Interviewer: An exposed phenylalanine on a β-strand is the most distinctive feature of this site. It belongs to the HTH arsR-type domain-containing protein from Thermoprotei, and the binder is an antibody Fv. Here are the starting sequences.

Target: MGRPADADQYVRVLRLLVNTLKDDVRVSLLVELATQGPCSLHSLSRRLGVGHRKVGRALKQLESLGVIRVHSITAGGGRKYKFYSVDEAVGSVLREALKSSHTPT
Starting binder, VH and VL: VH: QVQLVQSGAEVAKPGTSVKLSCKASGYEFTEGVAQWVKQRPGQGLEWIGTIYINEGVAGYAQKFQGKATLTADKSSKTVYMHLSSLASEDSAVYYCARPTYPQLGGLAYWGQGTSVTVSS VL: DIVMTQSHLSMSTSLGDPVSITCKASQDIKNYLAWYQQKPGQSPRRLIYSASLRDIGVPDRFTGSGAGTDFTFTISSVQAEDLAVYYCQQYESLPFTFGGGTKLEIK

Computed backbone of the complex, before any changes:
């Protein structure tokens, strides 16, 4: 079974997640982004029941760790929106892990 | 698997408008984003814009500001592109496309394209 | 806007020969780059994403490399069905711009 490239990716992603796993808000944000797709800060705050400031701090931490990406859109009328998404490699690993969590009965 | 089915070909007169649709189906779907791409006959691909479906917020390349308007209907998994003030340069094939997971921009799923012909 | 430049509008090659197509970004896009193949009359098909990762079902002869601003797409042994136009696209920042395309022709 060809493992080296896949195993190296998993190790790299796990190392990126170490600081994320120490905090419930960061974990909840990553799971939400990996399963529901890109969200604004406001939507994440509402869905998780966590205040905007706490969510904002956690998003900055996740961005600095390289586990999420951010994109800005300027809509009509000049209003700016930020949308957050999970890094492609991180998301792949998280979704595989979440599939496995449905197996035990 | 995600499938993107676009509305049929359009023939329109200059100065009029058209509304194109793109419906997503399949087990694995993201409701995050859909993107639109223009291709004139014999020409390359031009990125038009993206829509964040849950928020209803769209962003556009500068060239398409005021020309294209993106909207979405979450319940039917359909996105729309309205093209206004049609001119001959708007004659093209228009693709809808989606990334594998939202915000990646790498367009994994493509619709079959909708041909728009603006006749003078 | 990030400008994506494919310096050759067309390239000619012989069956079985290698060919490389280049794409240059006007600023650092890290590895957020995709390569697309478009055959006549068809929708584009993504072959490569994240600069170097092949999509499922894409033959091993197709490879991508590079990071930052300079990217290369290589076909190690060109086959008849590889006759197409090849586009790069950055997805680091909006708008997600395409390169102008490179048409592969077979002698």
């Amino acid at each position: 079974m060809g493992r080296p490239a896949d195993a190296d990716q998993y190790v790299r992603v796990l190392r990126l997640l170490v600081n994320t796993l120490k905090d419930d808000v960061r974990v909840s944000l990553l799971v939400e982004l990996a399963t529901q797709g890109p969200c604004s800060l406001h939507s994440l705050s509402r869905r998780l029941g966590v205040g905007h400031r706490k969510v904002g701090r956690a998003l900055k931490q996740l961005e600095s760790l390289g586990v999420i990406r951010v994109h800005s859109i300027t809509a009509g009328g000049g209003r700016k929106y930020k949308f957050y998404s999970v890094d492609e490699a991180v998301g792949s690993v998280l979704r595989e892990a979440l599939k496995s969590s449905h197996t035990p009965t | 698997q995600v499938q993107l089915v676009q509305s049929g070909a359009e023939v329109a007169k200059p100065g009029t408008s058209v509304k194109l649709s793109c419906k997503a189906s399949g087990y694995e779907f993201t409701e995050g984003v859909a993107q639109w791409v223009k291709q004139r006959p014999g020409q390359g691909l031009e990125w038009i814009g993206t829509i964040y479906i849950n928020e209803g917020v769209a962003g556009y390349a500068q060239k398409f500001q005021g020309k294209a308007t993106l909207t979405a209907d979450k319940s039917s998994k359909t996105v729309y592109m309205h093209l206004s003030s049609l001119a001959s340069e708007d004659s093209a094939v228009y693709y809808c496309a989606r990334p594998t997971y939202p915000q990646l921009g790498g367009l994994a799923y493509w619709g079959q394209g909708t041909s728009v012909t603006v006749s003078s | 806007d990030i400008v994506m430049t494919q310096s050759h509008l067309s390239m000619s090659t012989s069956l079985g020969d290698p060919v490389s197509i280049t794409c240059k970004a006007s600023q650092d896009i890290k590895n957020y780059l995709a390569w697309y193949q478009q055959k006549p009359g068809q929708s584009p098909r993504r072959l490569i994403y994240s600069a170097s990762l092949r999509d499922i079902g894409v033959p091993d002869r197709f490879t991508g490399s590079g990071a930052g601003t300079d990217f290369t797409f290589t076909i190690s042994s060109v086959q008849a069905e590889d006759l197409a136009v090849y586009y790069c696209q950055q997805y680091e920042s909006l708008p997600f711009t395409f390169g102008g395309g490179t048409k592969l022709e077979i002698k």

What surrounds that phenylalanine?

Designer: It is the target's Phe83. Beside it lie Ile73 and Tyr81 on the strands and Pro38 in a loop, while Arg69, Glu88 and Arg95 add charge around them. In the starting design, VH Tyr52, Glu55 and Val57, all in CDR-H2, rest on Phe83. VH CDR-H3 and the VL cover the charged side. I mark binder residues VH or VL, and both chains are numbered straight through, not by an antibody scheme. Structures and outcomes alike come from a computational model: they are likely, but nobody has verified them by measurement.

Interviewer: Start with VH V57I. Would you let me know whether this variant is predicted to improve on the starting design, our first baseline?

Designer: VH Val57 lies against the target's Tyr81 and Phe83. The prediction is no improvement, just rough equality, so the baseline stays. VH Ile57 meets the same two residues. Probably one aliphatic side chain simply replaces another.

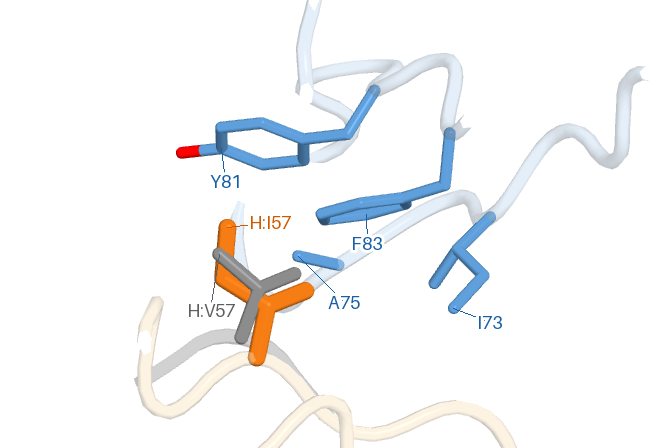
VH V57I beside the target's Ile73, Ala75, Tyr81 and Phe83, with the old side chain gray, the new one orange and the target's residues blue. These views use one predicted model apiece and draw its polar contacts as dashes; the text follows the consensus of the predictions, so the two can differ.

Interviewer: Now two substitutions in CDR-L3, VL L94Q/F96N. Explain what they do to binding.

Designer: VL Leu94 rests on the target's Ile73, and VL Phe96 on His71. Together the substitutions are predicted to leave binding unchanged, and the baseline stays. VL Gln94 only grazes Ser72 and Ile73, VL Asn96 has no lasting contact, and VL Glu92 loses its backbone hydrogen bond to His71. The likely inference is that these contacts contribute little here, although a pair could hide opposing effects.

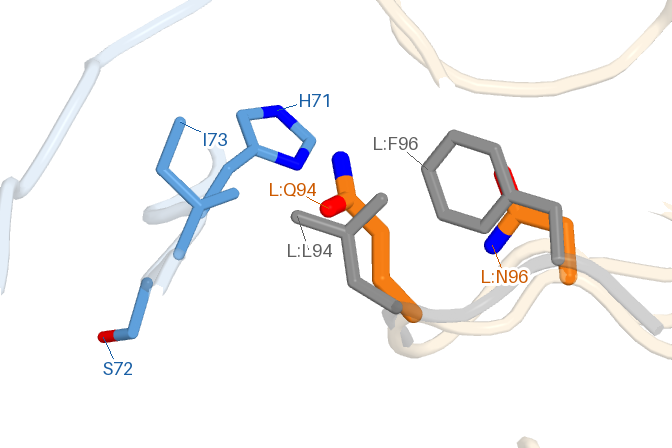
VL L94Q/F96N near the target's His71, Ser72 and Ile73.

Interviewer: What's the predicted verdict on VH P102N, in CDR-H3?

Designer: VH Pro102 touches the target's Gly37. The verdict is indifferent: no real change is expected, and the baseline stays. VH Asn102 sits against Ala34 and Val86, and its side chain hydrogen-bonds to the backbone of Ala34. The polar side chain seems to find a substitute for the contact it gives up, without a net gain.

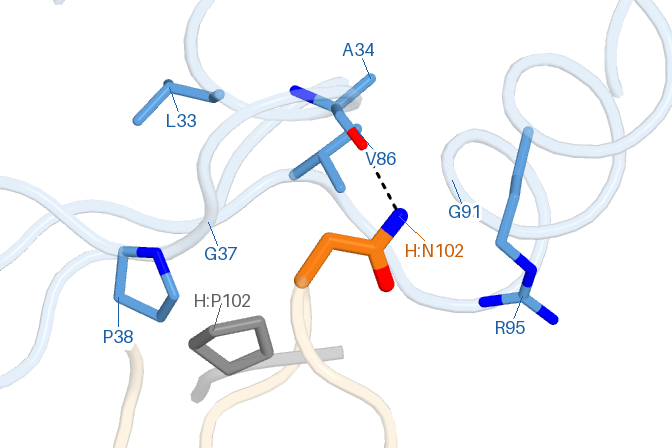
VH P102N, with the old binder laid onto the new pose, near the target's Leu33, Ala34, Gly37, Pro38, Val86, Gly91 and Arg95.

Interviewer: Back to position 57, this time with an aromatic ring: VH V57F. Does it reduce binding to the target?

Designer: VH Val57 still covers Tyr81 and Phe83 in the baseline. Yes, the predicted reduction is large, and the substitution is dropped. The model finds no placement of this variant that can be trusted, so there are no new contacts to interpret. Since isoleucine is tolerated here, the bulk of the phenyl ring is a plausible culprit.

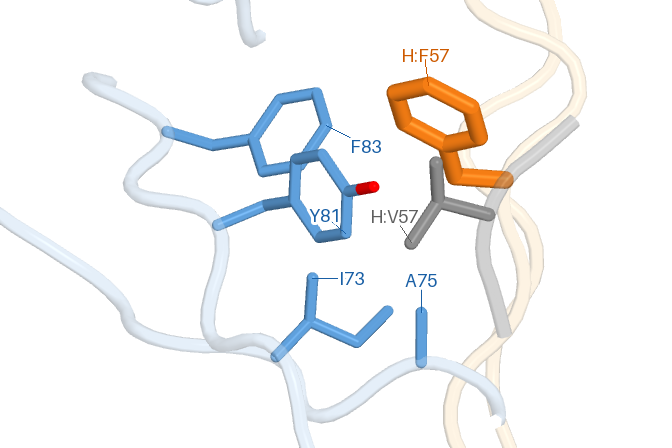
VH V57F near the target's Ile73, Ala75, Tyr81 and Phe83.

Interviewer: VH Y52F takes away a single hydroxyl. Is that variant predicted to improve on the baseline?

Designer: VH Tyr52 lies across the target's Pro38, Ile73 and Phe83. Yes, an improvement is predicted, and VH Phe52 is carried forward. The ring keeps all three contacts, even though VH Pro102 lets go of Gly37 and VL Phe96 lets go of His71. My inference is that a purely nonpolar ring suits this greasy patch better than one carrying a polar group.

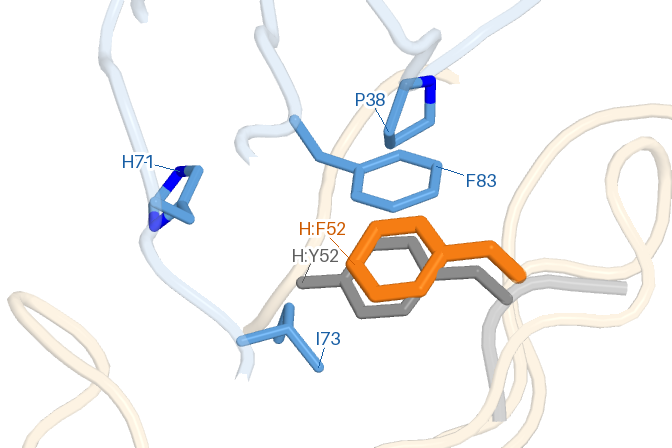
VH Y52F near the target's Pro38, His71, Ile73 and Phe83.

Interviewer: On that new baseline, explain what VH T100I does to binding.

Designer: VH Thr100, in CDR-H3, makes only slight contact with the target's Arg95. The substitution is predicted to impair binding, so the baseline keeps its threonine. VH Ile100 makes the same slight contact, and nothing else at the interface changes. The contacts don't explain this loss.

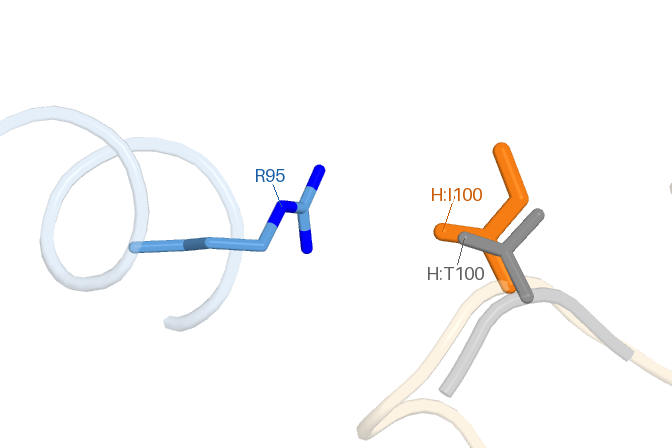
VH T100I near the target's Arg95.

Interviewer: Next, one substitution in each chain: VH E31K/VL E92M. What's the predicted verdict?

Designer: VH Glu31, in CDR-H1, leans on the target's Gln36. VL Glu92, in CDR-L3, hydrogen-bonds to Arg69 through its backbone. The verdict is favorable: stronger binding is expected, and both substitutions are carried forward. VH Lys31 still leans on Gln36, and VL Met92 keeps the bond to Arg69, presumably because the backbone makes it. VH Tyr60 also gains contacts with Thr74 and Gly76. The pair doesn't show which substitution helps.

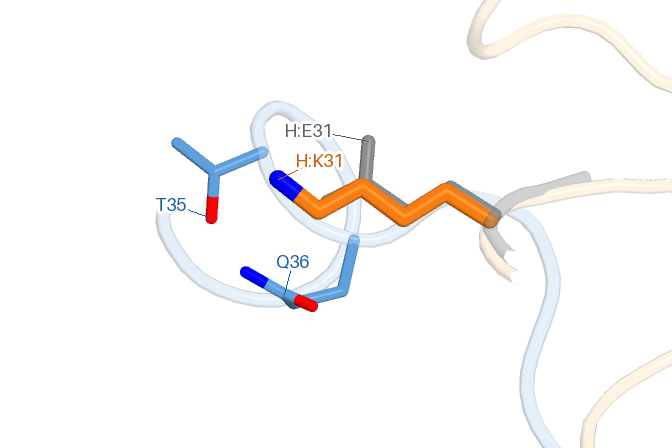
VH E31K near the target's Thr35 and Gln36.

Interviewer: Two more in CDR-H2: VH N54H/G59I. Do they reduce binding?

Designer: VH Asn54 just grazes the target's Arg47, and VH Gly59 just grazes Ile73, Thr74 and Ala75. Yes, a large reduction is predicted, and the baseline stays. That comes despite new contacts: VH His54 hydrogen-bonds to Arg47, and VH Ile59 covers Ile73. Meanwhile VH Tyr60 and Gln65 lose their hydrogen bonds to Thr74, and VH Glu55 moves off Ser40. Added bulk at position 59 may push the loop out of place, but the two substitutions aren't separated.

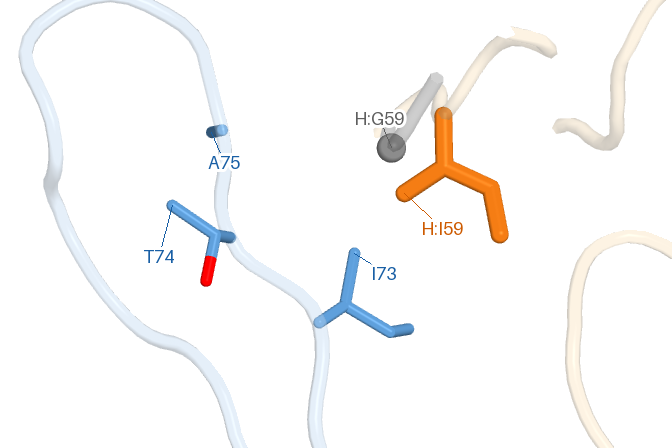
VH G59I near the target's Ile73, Thr74 and Ala75.

Interviewer: Is VH V33I/P102S predicted to be an improvement on the baseline?

Designer: VH Val33, in CDR-H1, lightly touches the target's Pro38, and VH Pro102 now lies against Ala34 and Arg95. No, the prediction is a step backward, and the baseline stays. VH Ile33 has no lasting contact. VH Ser102 gains a hydrogen bond to Arg95 but leaves Ala34, perhaps because it is small and polar. VH Tyr60 and Gln65 also lose their contacts with the strand. Neither substitution can be blamed alone.

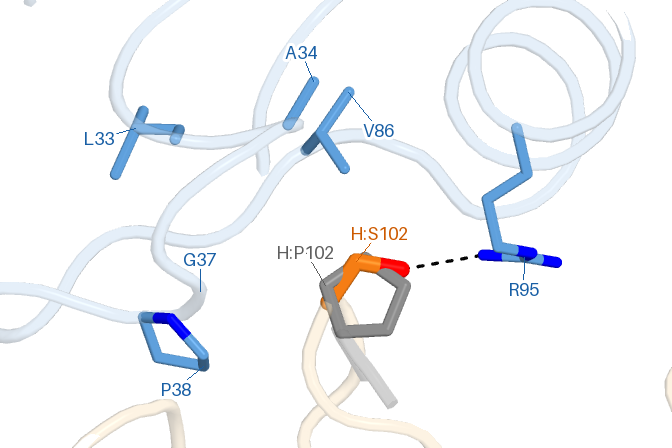
VH P102S near the target's Leu33, Ala34, Gly37, Pro38, Val86 and Arg95.

Interviewer: VH V33I returns with a different partner in VH V33I/Q103R. Explain what this does to binding.

Designer: VH Val33 is still lightly touching Pro38, and VH Gln103 sits against the target's Glu88. The pair is predicted to impair binding, so neither is kept. VH Ile33 again has no lasting contact. VH Arg103 stays by Glu88 but also comes close to Arg95, and repulsion between the two positive charges may contribute. VH V33I is common to both losing pairs, which is suggestive, but it isn't tested alone.

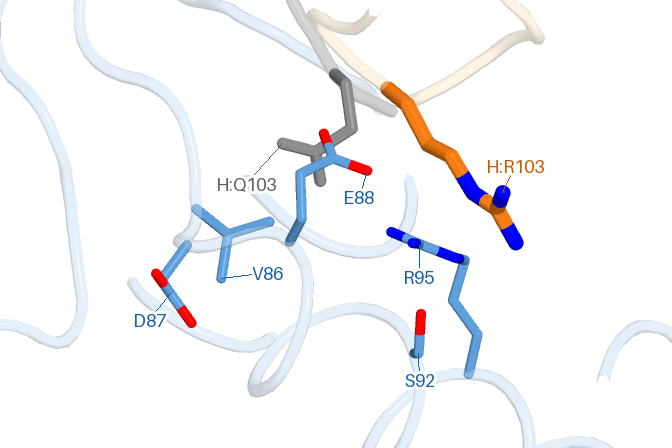
VH Q103R near the target's Val86, Asp87, Glu88, Ser92 and Arg95.

Interviewer: What's the predicted verdict on VH Y101V/L104M, both in CDR-H3?

Designer: VH Tyr101 is busy: it covers the target's Thr35, Gln36 and Gly37, hydrogen-bonds to their backbone, and uses its own backbone to bond to Arg95. VH Leu104 rests on Pro38 and His71. The verdict is favorable: stronger binding is expected, and both substitutions are carried forward. VH Val101 keeps only Gln36, while VH Met104 holds both of its partner's old contacts. VH Gly32 gains a backbone hydrogen bond to Gln36, and VH Val33 settles on Pro38. The smaller valine may leave room for CDR-H1, though the pair shares the credit. The strand contacts of VH Tyr60 and Gln65 disappear here too, so their loss need not be costly.

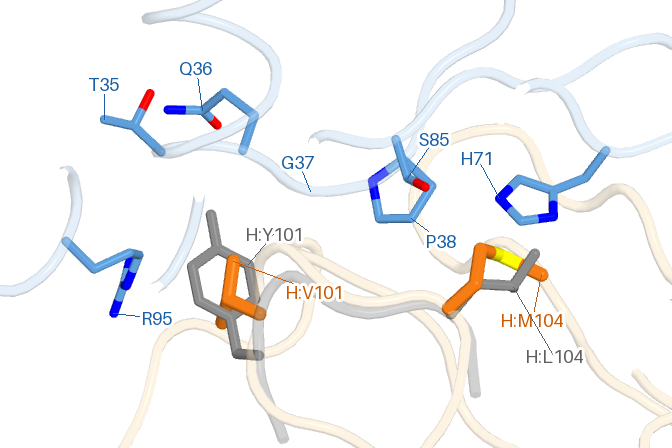
VH Y101V/L104M near the target's Thr35, Gln36, Gly37, Pro38, His71, Ser85 and Arg95.

Interviewer: Does VH T100E/VL M92Q reduce binding to the target?

Designer: VH Thr100 has no lasting contact in this baseline, and VL Met92 bonds to Arg69 through its backbone. No, binding is predicted to hold, and the baseline stays. VH Glu100 reaches the target's Met1, VL Gln92 keeps the backbone bond, and VL Tyr49 loses Glu88. A bond made by the backbone probably makes the side chain at VL 92 less critical.

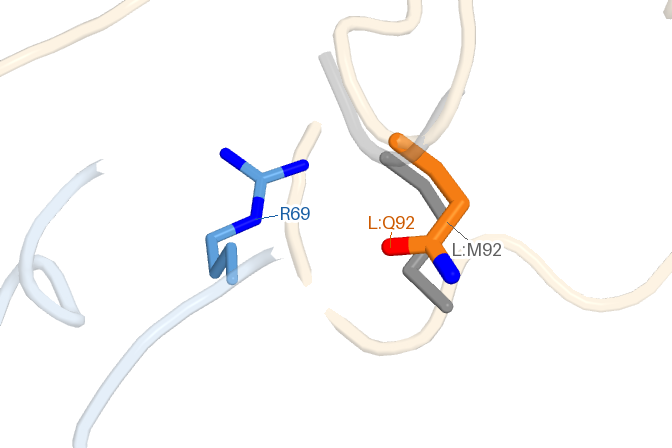
VL M92Q near the target's Arg69.

Interviewer: Is VH I53P/T100E predicted to be an improvement on the baseline?

Designer: Neither VH Ile53, in CDR-H2, nor VH Thr100 has a lasting contact with the target. No, the two designs are predicted to be roughly equal, so the baseline stays. VH Pro53 remains clear of the target, and VH Glu100 only brushes Met1 and Gly2. VH Tyr60 regains contacts with Thr74, Ala75 and Gly76, with no visible benefit.

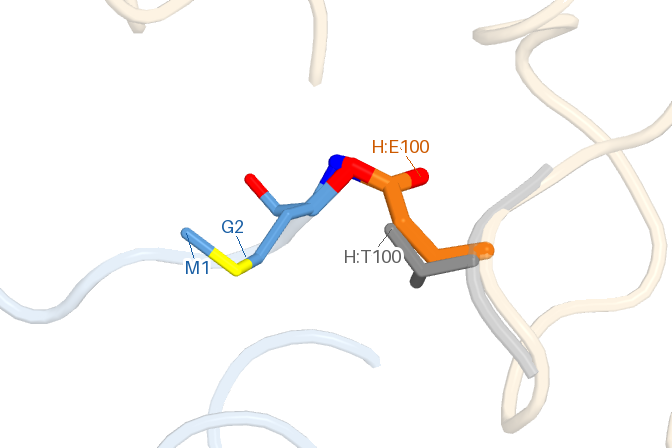
VH T100E near the target's Met1 and Gly2.

Interviewer: Then take VH I53P by itself. Explain what it does to binding.

Designer: The starting point is the same: VH Ile53 touches nothing lasting. Alone, the substitution is predicted to leave binding unchanged, and the baseline stays. VH Pro53 has no target contact either, and VH Tyr60 regains the same strand contacts as before. A position facing away from the target plausibly has little direct influence.

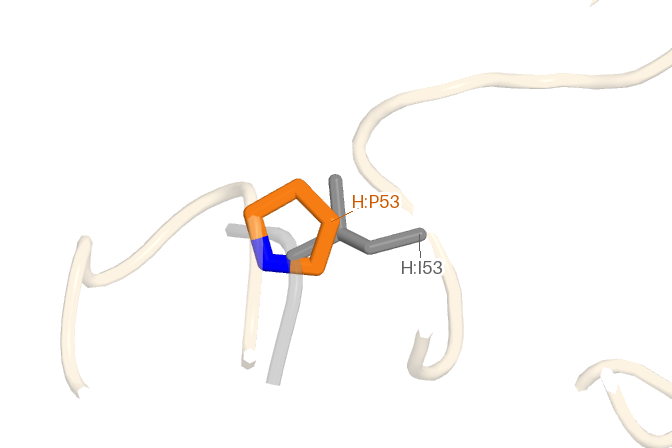
VH I53P, with no target residue close enough to be drawn.

Interviewer: What's the predicted verdict on VH K31L/VL L94T?

Designer: VH Lys31 leans on the target's Gln36, and VL Leu94 rests on Ile73. The verdict is indifferent: no real change is expected, and the baseline stays. VH Leu31 still leans on Gln36, while the VL Thr94 side chain hydrogen-bonds to the backbone of Ser72. VH Val57 loses Tyr81 and VH Val101 loses Gln36, as VH Tyr60 regains the strand. Gains and losses may cancel, and a positive charge at VH 31 doesn't look essential.

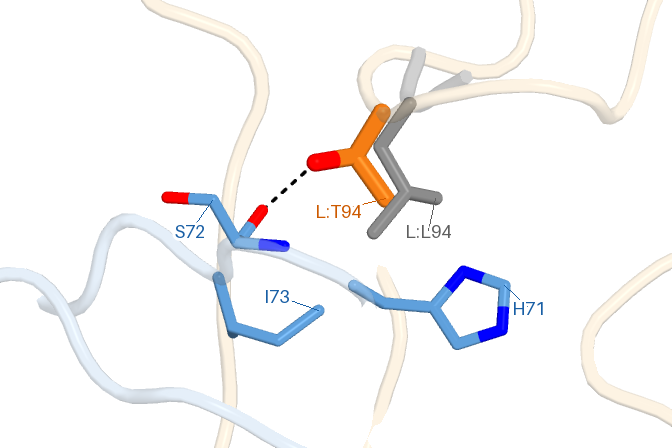
VL L94T near the target's His71, Ser72 and Ile73.

Interviewer: VH M104G removes a whole side chain. Does it reduce binding?

Designer: VH Met104 covers the target's Pro38 and His71. Yes, a large reduction is predicted, and methionine stays. The whole pose shifts: VH Gly104 only skims Glu88 and Arg95, VH Gly32 and Val33 lose their contacts with Gln36 and Pro38, and VH Glu55 loses its hydrogen bond to the backbone of Ser40. Glycine has no side chain to cover that nonpolar surface, which is the likely reason.

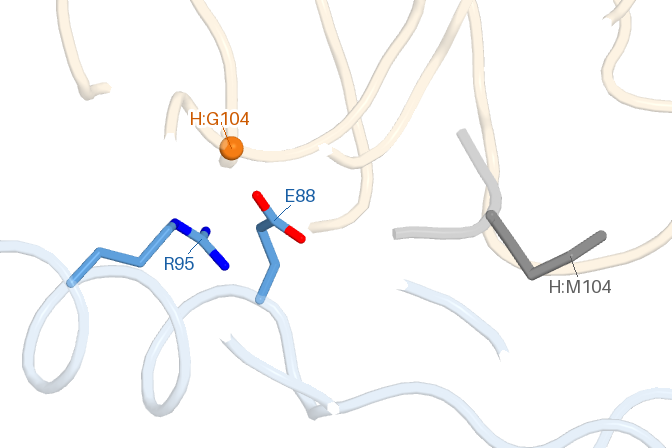
VH M104G, with the old binder laid onto the new pose, near the target's Glu88 and Arg95.

Interviewer: VH F52Y/Q103Y puts the original tyrosine back at 52 and adds another at 103. Is it predicted to be an improvement?

Designer: VH Phe52 covers Pro38, Ile73 and Phe83, and VH Gln103 sits against Glu88. No, a step backward is predicted, and the baseline stays. VH Tyr52 keeps all three contacts, and VH Tyr103 even adds Gly91. Returning a polar hydroxyl to the nonpolar patch fits the loss and agrees with the earlier Y52F result, but the share due to VH Tyr103 is unknown.

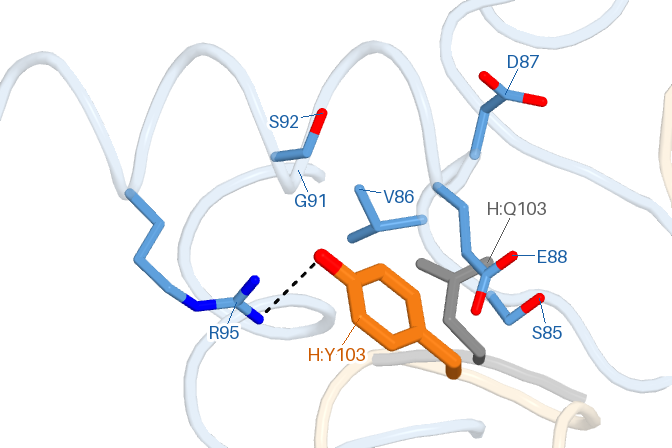
VH Q103Y near the target's Ser85, Val86, Asp87, Glu88, Gly91, Ser92 and Arg95.

Interviewer: Try VH V57I again, now on the current baseline. Explain what it does to binding.

Designer: VH Val57 still rests on Tyr81 and Phe83. The substitution is predicted to leave binding unchanged, so valine stays. VH Ile57 meets the same two residues, and again the two aliphatic side chains look interchangeable.

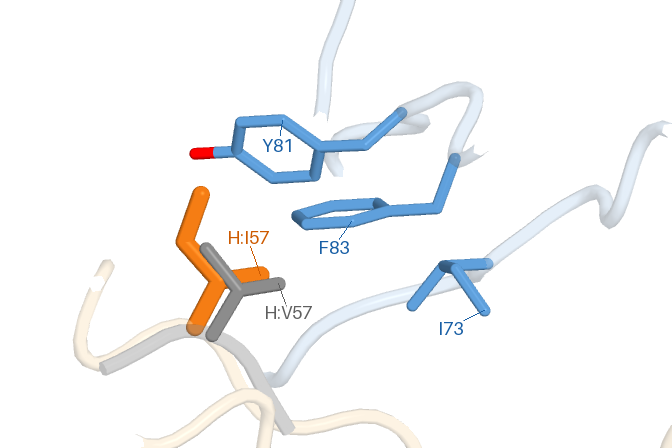
VH V57I near the target's Ile73, Tyr81 and Phe83.

Interviewer: Which design is the overall best, then?

Designer: The baseline that carries VH E31K/Y52F/Y101V/L104M and VL E92M. It is predicted to bind far better than the start, with a confidently modelled interface.

Final binder, VH and VL: VH: QVQLVQSGAEVAKPGTSVKLSCKASGYEFTKGVAQWVKQRPGQGLEWIGTIFINEGVAGYAQKFQGKATLTADKSSKTVYMHLSSLASEDSAVYYCARPTVPQMGGLAYWGQGTSVTVSS VL: DIVMTQSHLSMSTSLGDPVSITCKASQDIKNYLAWYQQKPGQSPRRLIYSASLRDIGVPDRFTGSGAGTDFTFTISSVQAEDLAVYYCQQYMSLPFTFGGGTKLEIK

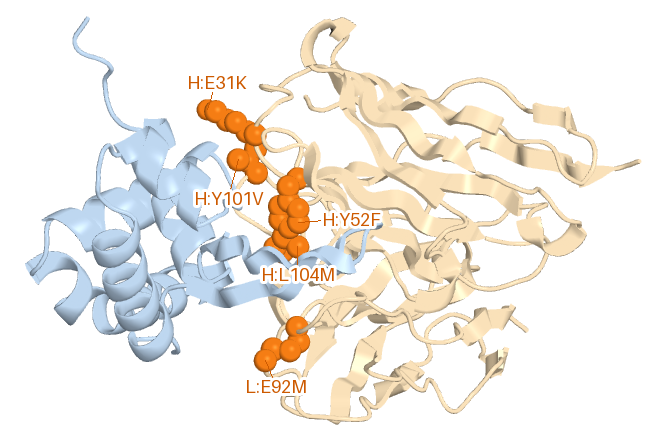
The whole final complex, with the target pale blue, the binder pale orange and the side chains that differ from the start as orange spheres.

Interviewer: What does this target want from a binder?

Designer: The predictions favor a nonpolar core. At VH 52, they favor phenylalanine over tyrosine against Pro38, Ile73 and Phe83. At VH 57, a compact aliphatic side chain is enough: valine and isoleucine tie, while phenylalanine fails badly. VH 104 needs a real side chain over Pro38 and His71. Methionine serves well and glycine is very costly, though methionine's edge over leucine is unproven because it arrives with VH Y101V.

Around that core, VH Glu55 hydrogen-bonds to Ser40, and VL Tyr32 does the same with Asp87. VL Tyr91 and Met92 hold Arg69 through their backbones, and glutamine also passes at VL 92. VL 94 appears tolerant, though its substitutions are only seen in pairs.

As for what to avoid, the clearest warnings are a large ring at VH 57 and an empty position at VH 104. Isoleucine at VH 100 is also unfavorable, for no visible reason. More tentatively, be wary of isoleucine at VH 33, added bulk at VH 59 and a positive charge at VH 103 near Arg95. And don't judge a variant by its number of contacts: VH Y101V/L104M gives up several and is still predicted to improve binding.